Scientist: The site on polyhydroxyalkanoic acid synthase from Pseudomonadota sets greasy helical side chains beside a run of lysines. How does an antibody Fv cover the nonpolar surface while accommodating those charges?

The target sequence is: MAKPMVVEIPHELGRDEARRRIDEGTVRVREALGKSGIAINTLAWTGDRLDYSVTAMTQTVDGQIDVGQDVVRVEVRMPLLLSMFAQKIQKIVGKEGNKLLLTKK

The starting antibody is: VH: QVQLVQSGAEVKKPGASVKVSCKGSGYTSTLFSIHWVRQAPGQRLEWIGEILVLIGDTYYNQKFKGRVTLTVDISASTAYMELSSLRSEDTAVYYCARDPLFVYAPNTFDVWGQGTLVTVSS VL: DVVMTQSPLSLPVTPGEPASISCRSSQSLLFKNGVNLLNWYLQKPGQSPQLLIYGASNRFSGVPDRFSGSGSGTDFTLKISRVEAEDVGVYYCMQGFELPLTFGQGTKVEIK

Modelled complex:
Amino acid sequence: MAKPMVVEIPHELGRDEARRRIDEGTVRVREALGKSGIAINTLAWTGDRLDYSVTAMTQTVDGQIDVGQDVVRVEVRMPLLLSMFAQKIQKIVGKEGNKLLLTKK
Amino acid sequence: QVQLVQSGAEVKKPGASVKVSCKGSGYTSTLFSIHWVRQAPGQRLEWIGEILVLIGDTYYNQKFKGRVTLTVDISASTAYMELSSLRSEDTAVYYCARDPLFVYAPNTFDVWGQGTLVTVSS
Amino acid sequence: DVVMTQSPLSLPVTPGEPASISCRSSQSLLFKNGVNLLNWYLQKPGQSPQLLIYGASNRFSGVPDRFSGSGSGTDFTLKISRVEAEDVGVYYCMQGFELPLTFGQGTKVEIK
């Protein structure tokens, strides 16, 4: 049983601006995943939590993004087979998250 | 039908640099890595490094650290390997290979370029 | 570095007969989820390598079922149940468990 991967991305935007940027990012992600043939099962906000679920090649990854005042917490649940890639997934999530949340303008 | 097409053979003098290109076709996503592997005459295959195409992050064989640089130009669907301070023992065929992340076991190369002969001679 | 050792290094075979190639690693290649990070490649004369087997035992798409991989941990085997003329070339095992990725010496299979 693989434990969820957690990535925390610090920011100085405040909760509302961070949430807005993440929401803008979902538009780009939805478009890119459509081009790659990746199905989006869920991508929905509840308050400051974005729940997501995506499926590619019969493998489903799900989790949530919790937007806080000075940190965004990304939880990724992946099938056991994909846990072999956890390190690369963590790097991708962290780097893309930093790009999204550290550029002030 | 994914293909990787590499640049042509190069002849270099010791101390020079070489930059080999690896152009992909049939790309539908950037969720893959490009690995570089070389084969000196009569020798086993030797891994040089990896670049994650989406984010540009690299992993290098420490044997080549400081002499090799991997880059990618996503808009051109082309990866590059530059090797500097060439020596005669760098004479080899250099291959690029695709690792389609999340499809097979990690570090699985499903498509290889045709190879680029780099000859280093004085 | 993980050392990969193949045997034999040269394997002349008669067409239609079986062939078996051994690959041994200096460390276990078994990941916690039960997958062995060991791949087999064939380099035919004048060609670049091509994938045959991944995860020790999974045939890559298009690879004939006369090829099979087995083993776990540190000892792995590639078998060809009936060698055909198109199977000549150099077979390499590669470990994908730890950087730097490393290959065996290669086993040259040729028809007698």
């Amino acid at each position: 049983m693989a434990k969820p991967m957690v990535v925390e991305i610090p920011h100085e935007l405040g909760r509302d601006e961070a949430r807005r940027r993440i929401d803008e990012g979902t538009v780009r992600v939805r478009e890119a995943l459509g081009k790659s043939g990746i199905a989006i099962n869920t991508l929905a906000w509840t308050g400051d939590r974005l729940d997501y679920s995506v499926t590619a090649m019969t493998q489903t990854v799900d989790g949530q993004i919790d937007v806080g005042q000075d940190v965004v917490r990304v939880e990724v649940r992946m099938p056991l087979l994909l846990s072999m890639f956890a390190q690369k997934i963590q790097k991708i999530v962290g780097k893309e998250g930093n790009k999204l949340l550290l550029t002030k303008k | 039908q994914v293909q990787l097409v590499q640049s042509g053979a190069e002849v270099k003098k010791p101390g020079a640099s070489v930059k080999v290109s690896c152009k992909g076709s049939g790309y539908t996503s950037t969720l893959f890595s490009i690995h570089w592997v070389r084969q000196a005459p009569g020798q086993r295959l030797e891994w040089i490094g990896e670049i994650l195409v989406l984010i540009g992050d690299t992993y290098y064989n420490q044997k080549f650290k400081g002499r090799v640089t991997l880059t990618v130009d996503i808009s051109a669907s082309t990866a590059y390997m530059e090797l500097s301070s060439l020596r005669s023992e760098d004479t080899a065929v250099y291959y690029c290979a695709r690792d389609p992340l999340f499809v097979y076991a990690p570090n699985t190369f499903d498509v290889w370029g045709q190879g680029t002969l780099v000859t280093v001679s004085s | 570095d993980v050392v990969m050792t193949q045997s034999p290094l040269s394997l002349p075979v008669t067409p239609g007969e079986p062939a078996s190639i051994s690959c041994r690693s200096s460390q276990s290649l078994l990941f916690k989820n039960g997958v062995n990070l060991l791949n087999w490649y064939l380099q035919k004369p004048g060609q670049s390598p091509q994938l045959l087997i991944y995860g020790a035992s999974n045939r890559f798409s298009g690879v004939p079922d006369r090829f099979s991989g087995s083993g776990s941990g540190t000892d792995f085997t590639l078998k060809i149940s009936r060698v055909e003329a198109e199977d000549v070339g150099v077979y390499y095992c590669m470990q994908g468990f730890e950087l730097p990725l490393t290959f065996g010496q290669g086993t040259k299979v040729e028809i007698k």

Colleague: It starts with hydrophobic loop residues around target M84 and F85, and acidic ones facing target K88 and K95. All structures and binding outcomes here are computed, not measured. HC and LC mark the antibody's heavy and light chains, each numbered sequentially.

Scientist: Take HC I55L with HC L101T. The isoleucine lies against target K91, I92, K95 and E96, while the leucine grazes target F85 and K88. Is that a predicted gain or loss for binding?

Colleague: A large loss, so the starting antibody remains the working design. The mutant cannot be placed reliably on the target. Altered branching or lost hydrophobic surface might be responsible, but neither mutation is isolated.

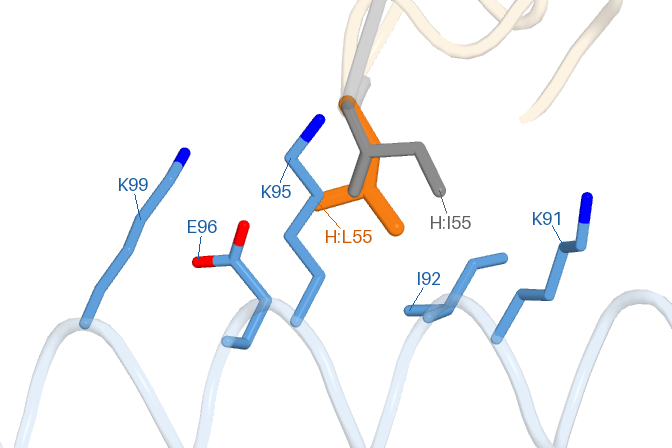
HC I55L is overlaid on the earlier pose, with the old side chain gray, the new one orange, and target K91, I92, K95, E96 and K99 blue. Only one of the repeated predictions is pictured each time, with dashes for its possible hydrogen bonds; the text counts only contacts that most of the models share.

Scientist: HC V103 has no consistent contact, and HC A105 brushes target M84 and F85. True or false: with HC V103K and A105P, predicted binding falls off.

Colleague: False; it improves, and both mutations enter the working design. The lysine just reaches target M57, and the proline keeps alanine's light contacts. Proline may stiffen CDR-H3, though these contacts explain little.

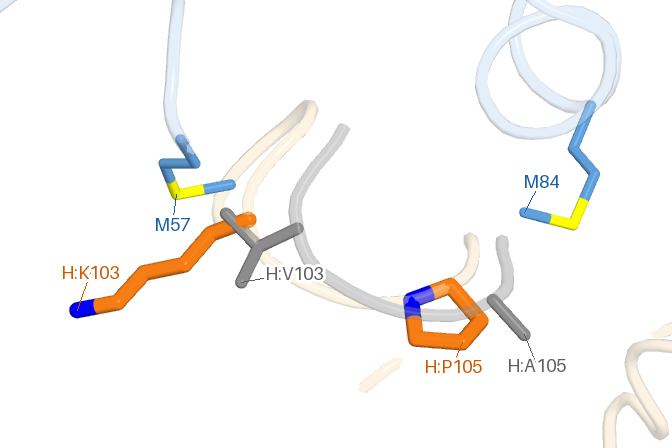
HC A105P and V103K are shown with target M57 and M84.

Scientist: HC L52 rests against target K88 and I92, and HC P106 against target M84 and F85. Do HC L52E and P106W sacrifice modelled binding strength?

Colleague: Yes, so both are dropped. The glutamate forms a salt bridge with target K88, and the tryptophan keeps proline's partners while hydrogen-bonding to the target M84 backbone. But despite extra packing elsewhere, HC D57 loses its bridge to target K95, and LC N33 its hydrogen bond to target L80. The bulky ring may displace the surrounding loops.

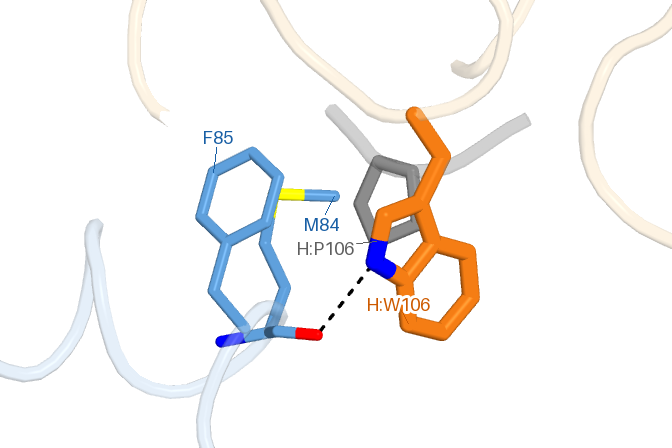
HC P106W is shown with target M84 and F85.

Scientist: Suppose someone swaps in LC G96A, where glycine has no lasting target contact. Is that an upgrade for computed binding?

Colleague: No, more of a wash, and the glycine stays. Alanine makes no regular contact either, so its methyl seems merely tolerated.

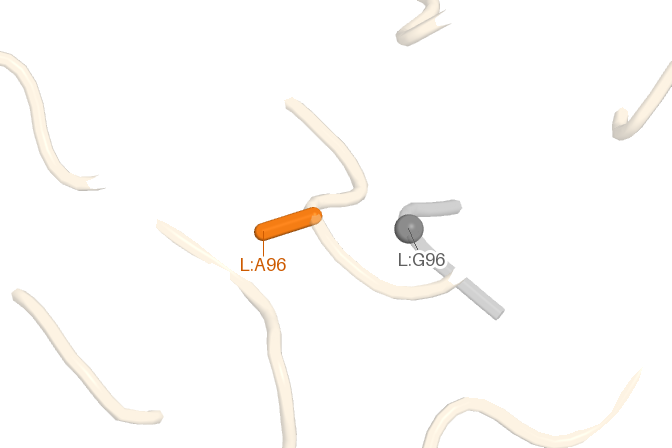
LC G96A is shown, with no target residue close enough to draw.

Scientist: LC G34 also lacks a steady partner. Predict the effect of LC G34I on complex formation.

Colleague: It is predicted to be favoured, and the mutation is kept. Isoleucine settles against target L80 and L81. Covering these leucines apparently outweighs the contacts lost between LC N33 and target L80, and between LC F31 and target S83.

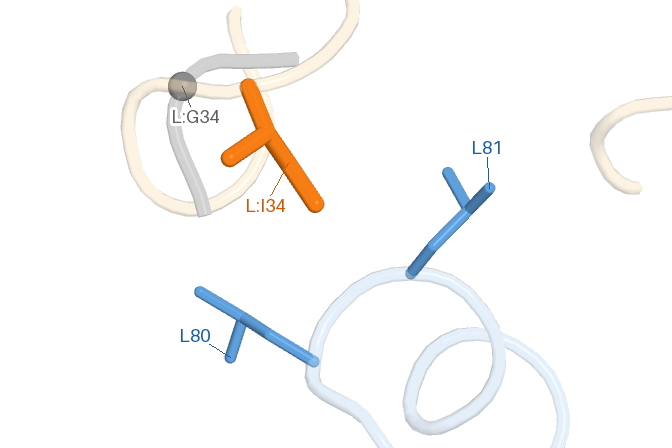
LC G34I is shown with target L80 and L81.

Scientist: Would HC G56S, at another glycine without a regular contact, be a gain or a loss for predicted binding?

Colleague: Neither one, so it is left out. The serine finds no lasting partner on the target, which probably explains the indifference.

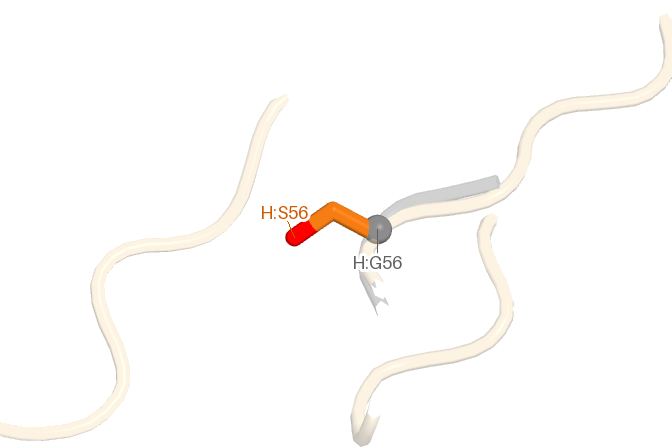
HC G56S is shown, with no target residue near enough to include.

Scientist: HC F102 nestles against target I38, F85 and I89, and LC I34 against target L80 and L81. True or false: with HC F102G and LC I34F, modelled binding weakens.

Colleague: True, by a lot, and neither is kept. LC F34 still covers both leucines, but HC G102 only skims target M57 and F85. Removing the ring from that hydrophobic cluster is the likelier cause, though unproven.

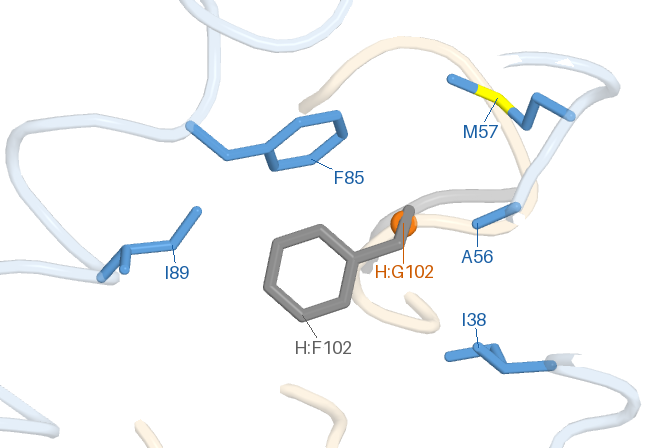
HC F102G is shown with target I38, A56, M57, F85 and I89.

Scientist: HC L52 contacts target K88 and I92, while HC Y59 hydrogen-bonds to target K91. Do HC L52Q and Y59D sacrifice predicted strength?

Colleague: No, it is roughly preserved, and the working design stands. Glutamine only grazes target I92, and the new aspartate has no steady contact. Gains elsewhere may compensate, including a salt bridge from HC D99 to target K88.

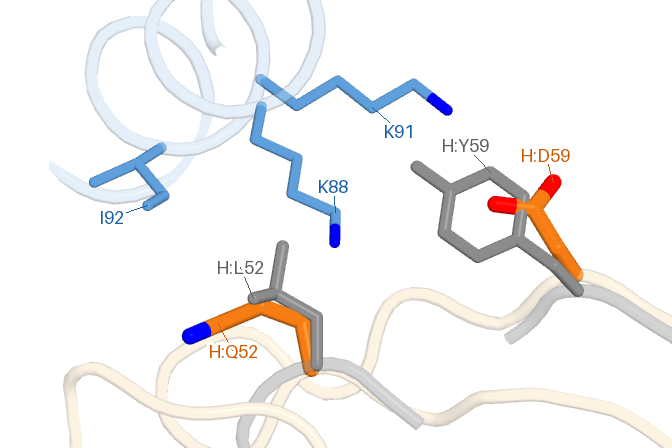
HC L52Q and Y59D are shown with target K88, K91 and I92.

Scientist: HC S33 brushes target K88, LC I34 covers target L80 and L81, and LC E98 has no stable contact. Is computed binding diminished with HC S33V, LC I34A and LC E98Q?

Colleague: No, it is enhanced, and all three carry forward. Valine presses against target K88, alanine just reaches target L81, and glutamine remains unengaged. Valine may suit the lysine's nonpolar stem, but the credit cannot be divided.

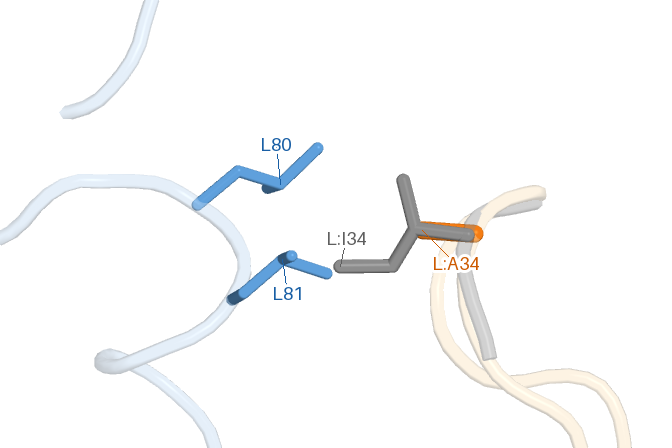
LC I34A is shown with target L80 and L81.

Scientist: HC P106 sits against target M84 and F85, and LC F31 against target S83 and M84. Would swapping in HC P106E and LC F31M be an upgrade?

Colleague: No, a large predicted downgrade, so both are discarded. The antibody adopts a different pose, with glutamate against target K88 and bridging to K91, and methionine against target Q87. A charge plausibly suits the original greasy patch poorly, though the lost aromatic ring may also matter.

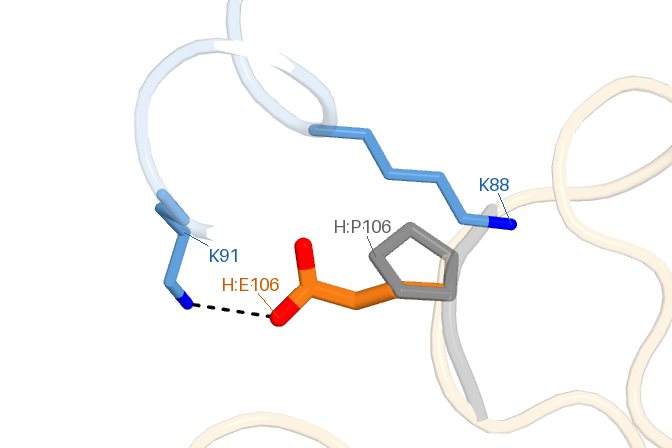
HC P106E is shown with target K88 and K91, with the old binder laid onto the new pose.

Scientist: HC L54 leans on target I92, and HC F102 on target I38, F85 and I89. Predict how HC L54H with F102V affects complex formation.

Colleague: It is predicted to be strongly disfavoured, and neither stays. Histidine hydrogen-bonds to target E96, while valine meets target L82 and F85. The HC S29 hydrogen bond to target S36 and the HC D57 bridge to target K95 vanish. Valine may be too short to replace the ring.

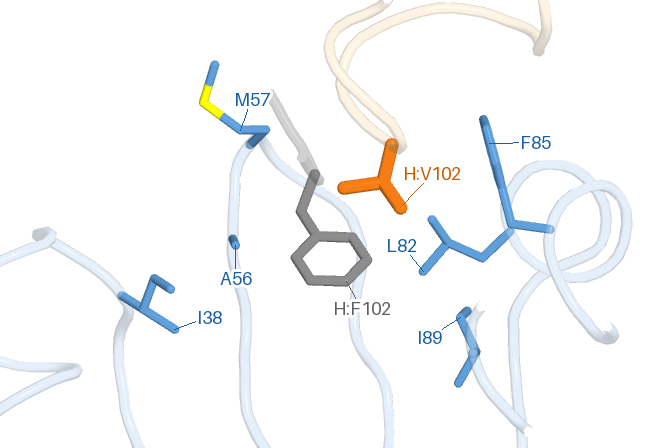
HC F102V is shown with target I38, A56, M57, L82, F85 and I89.

Scientist: HC D57 pairs with target K95, HC F102 occupies that same cluster, and LC L37 grazes target M84. Are HC D57S, HC F102P and LC L37I a gain or a loss?

Colleague: A large predicted loss, leaving the working design unchanged. No dependable pose emerges, so the new contacts are unknown. Removing both a salt bridge and aromatic packing is a plausible cause.

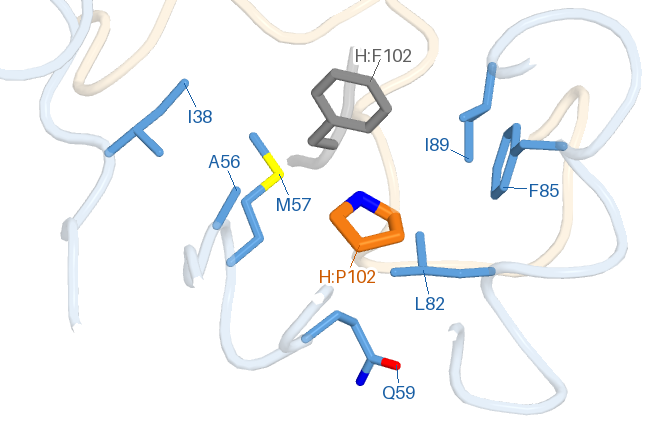
HC F102P is shown with target residues including I38, F85 and I89.

Scientist: Neither HC F32 nor LC G96 consistently touches the target. True or false: with HC F32V and LC G96A, predicted binding is poorer.

Colleague: False; it is better, and both join the working design. Neither new residue engages the target, so contacts don't explain it. LC G96A alone is neutral on an earlier background, which hints at the valine or the combination.

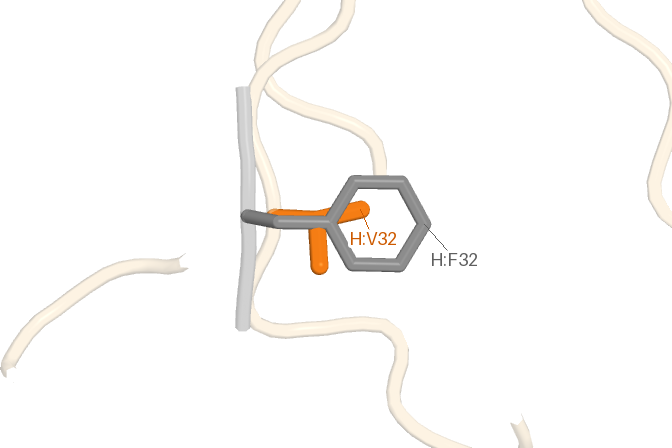
HC F32V is shown, with no target residue within drawing range.

Scientist: HC D57 now bridges to target K91 and K95, and HC Y104 skims target M57 and F85. Do HC D57E and Y104M sacrifice computed strength?

Colleague: No, it holds about level, and they are not adopted. Glutamate keeps both bridges and methionine the same faint contacts, so the chemistry seems little changed.

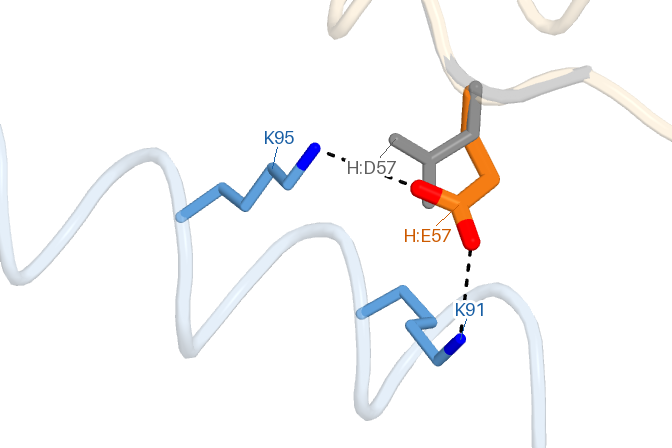
HC D57E is shown with target K91 and K95.

Scientist: HC K103 lightly touches target M57, and LC F97 has no regular partner. Is modelled binding diminished in the mutant with HC K103S and LC F97L?

Colleague: Yes, greatly, and both are rejected. Serine still brushes target M57 and leucine stays unengaged, so the contacts offer no explanation.

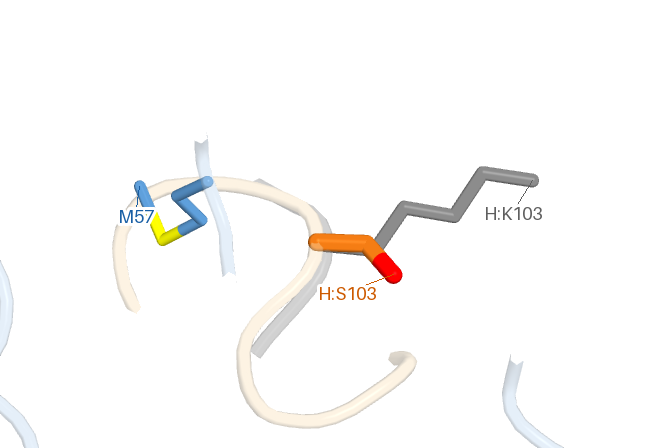
HC K103S in the double mutant is shown with target M57.

Scientist: Suppose HC K103S goes in alone, replacing that lysine beside target M57. Is that an upgrade?

Colleague: No, a steep predicted downgrade, so lysine stays, and this mutation could account for the paired loss. Serine still grazes target M57, but HC F102 loses target I38. Lysine may support the loop's shape, although the double mutant suffers without that lost contact.

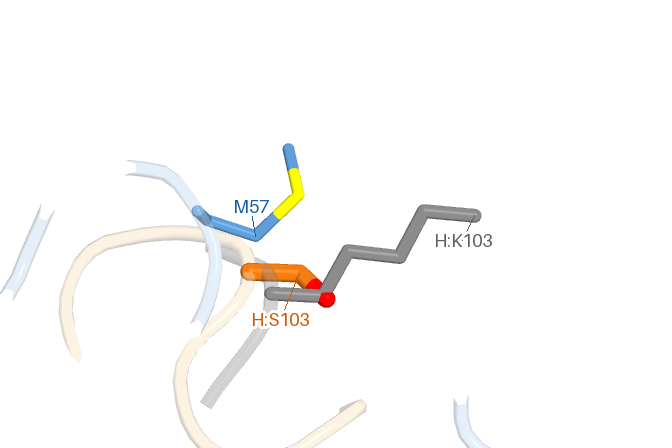
HC K103S alone is shown with target M57.

Scientist: HC S29 rests against target K35 and hydrogen-bonds to target S36. What does HC S29Y do to complex formation?

Colleague: It is predicted to be disfavoured, so serine remains. Tyrosine holds neither contact, probably because its hydroxyl lies too far from the backbone to stand in for serine's.

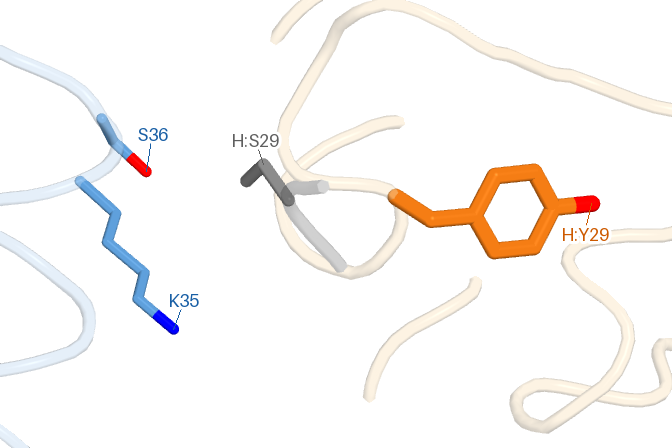
HC S29Y is shown with target K35 and S36.

Scientist: HC L31 brushes target A32, L33 and S36, while HC D57 pairs with target K91 and K95. Would HC L31H with D57E be a gain or a loss?

Colleague: A large predicted loss, and neither is retained. Histidine makes no steady contact, glutamate bridges only to target K91, and HC S29 loses its hydrogen bond to target S36. Since HC D57E is tolerated alongside HC Y104M, histidine is the likelier cause.

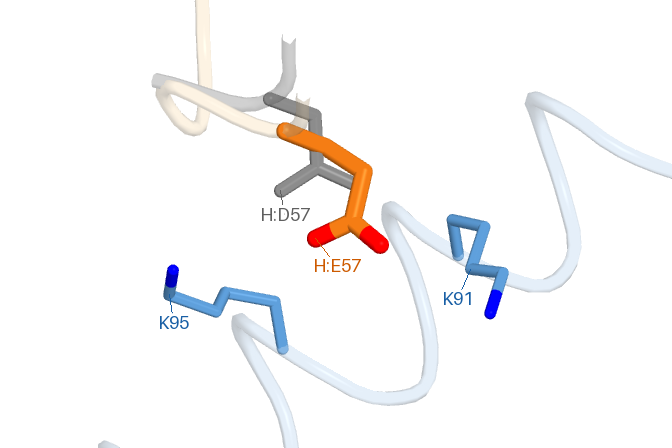
HC D57E is shown beside target K91 and K95.

Scientist: Which design comes out best overall?

Colleague: The one carrying HC F32V, S33V, V103K and A105P with LC G34A, G96A and E98Q. Its predicted binding is far better than the starting antibody's, and its interface is modelled with confidence.

Its sequence is: VH: QVQLVQSGAEVKKPGASVKVSCKGSGYTSTLVVIHWVRQAPGQRLEWIGEILVLIGDTYYNQKFKGRVTLTVDISASTAYMELSSLRSEDTAVYYCARDPLFKYPPNTFDVWGQGTLVTVSS VL: DVVMTQSPLSLPVTPGEPASISCRSSQSLLFKNAVNLLNWYLQKPGQSPQLLIYGASNRFSGVPDRFSGSGSGTDFTLKISRVEAEDVGVYYCMQAFQLPLTFGQGTKVEIK

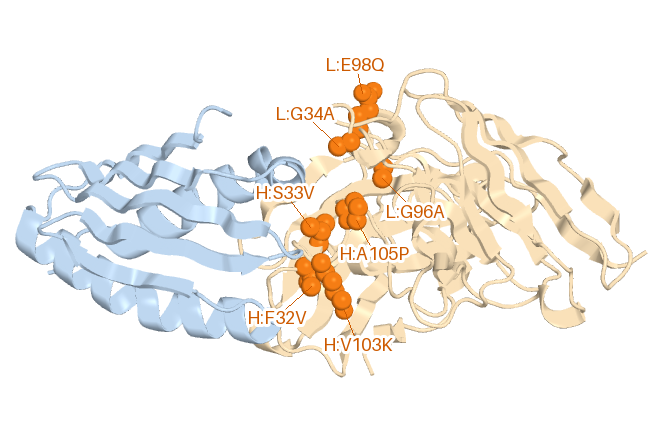
The final complex shows the target in pale blue, the antibody in pale orange, and side chains that differ from the start as orange spheres.

Scientist: So what does this target want from a binder?

Colleague: The predictions favour a hydrophobic centre, with the aromatic HC F102 against target I38, F85 and I89, and compact prolines at HC 105 and 106 over target M84. LC F31, V35 and L37 surround that methionine too. Beside target L80, LC 34 takes a nonpolar residue, with both isoleucine and alanine appearing in improved mutants.

Along the lysine-rich helix, they favour aliphatic residues at HC 33, 52, 54 and 55 against target I92 and the lysine stems. Acids meet the charged tips, HC E50 at target K88 and HC D57 at target K91 and K95. They also favour a small hydrogen-bonding serine at HC 29, and lysine over serine at HC 103 despite its slight contact.

Scientist: And what should a designer avoid?

Colleague: Every mutant that replaces HC F102 or P106 fares worse in the predictions, though always with other mutations present. Tyrosine at HC 29 is disfavoured, and histidine at HC 31 is suspect. Nor is a new salt bridge or hydrogen bond enough by itself: the predictions favour keeping the hydrophobic centre and the existing charge pairs intact together.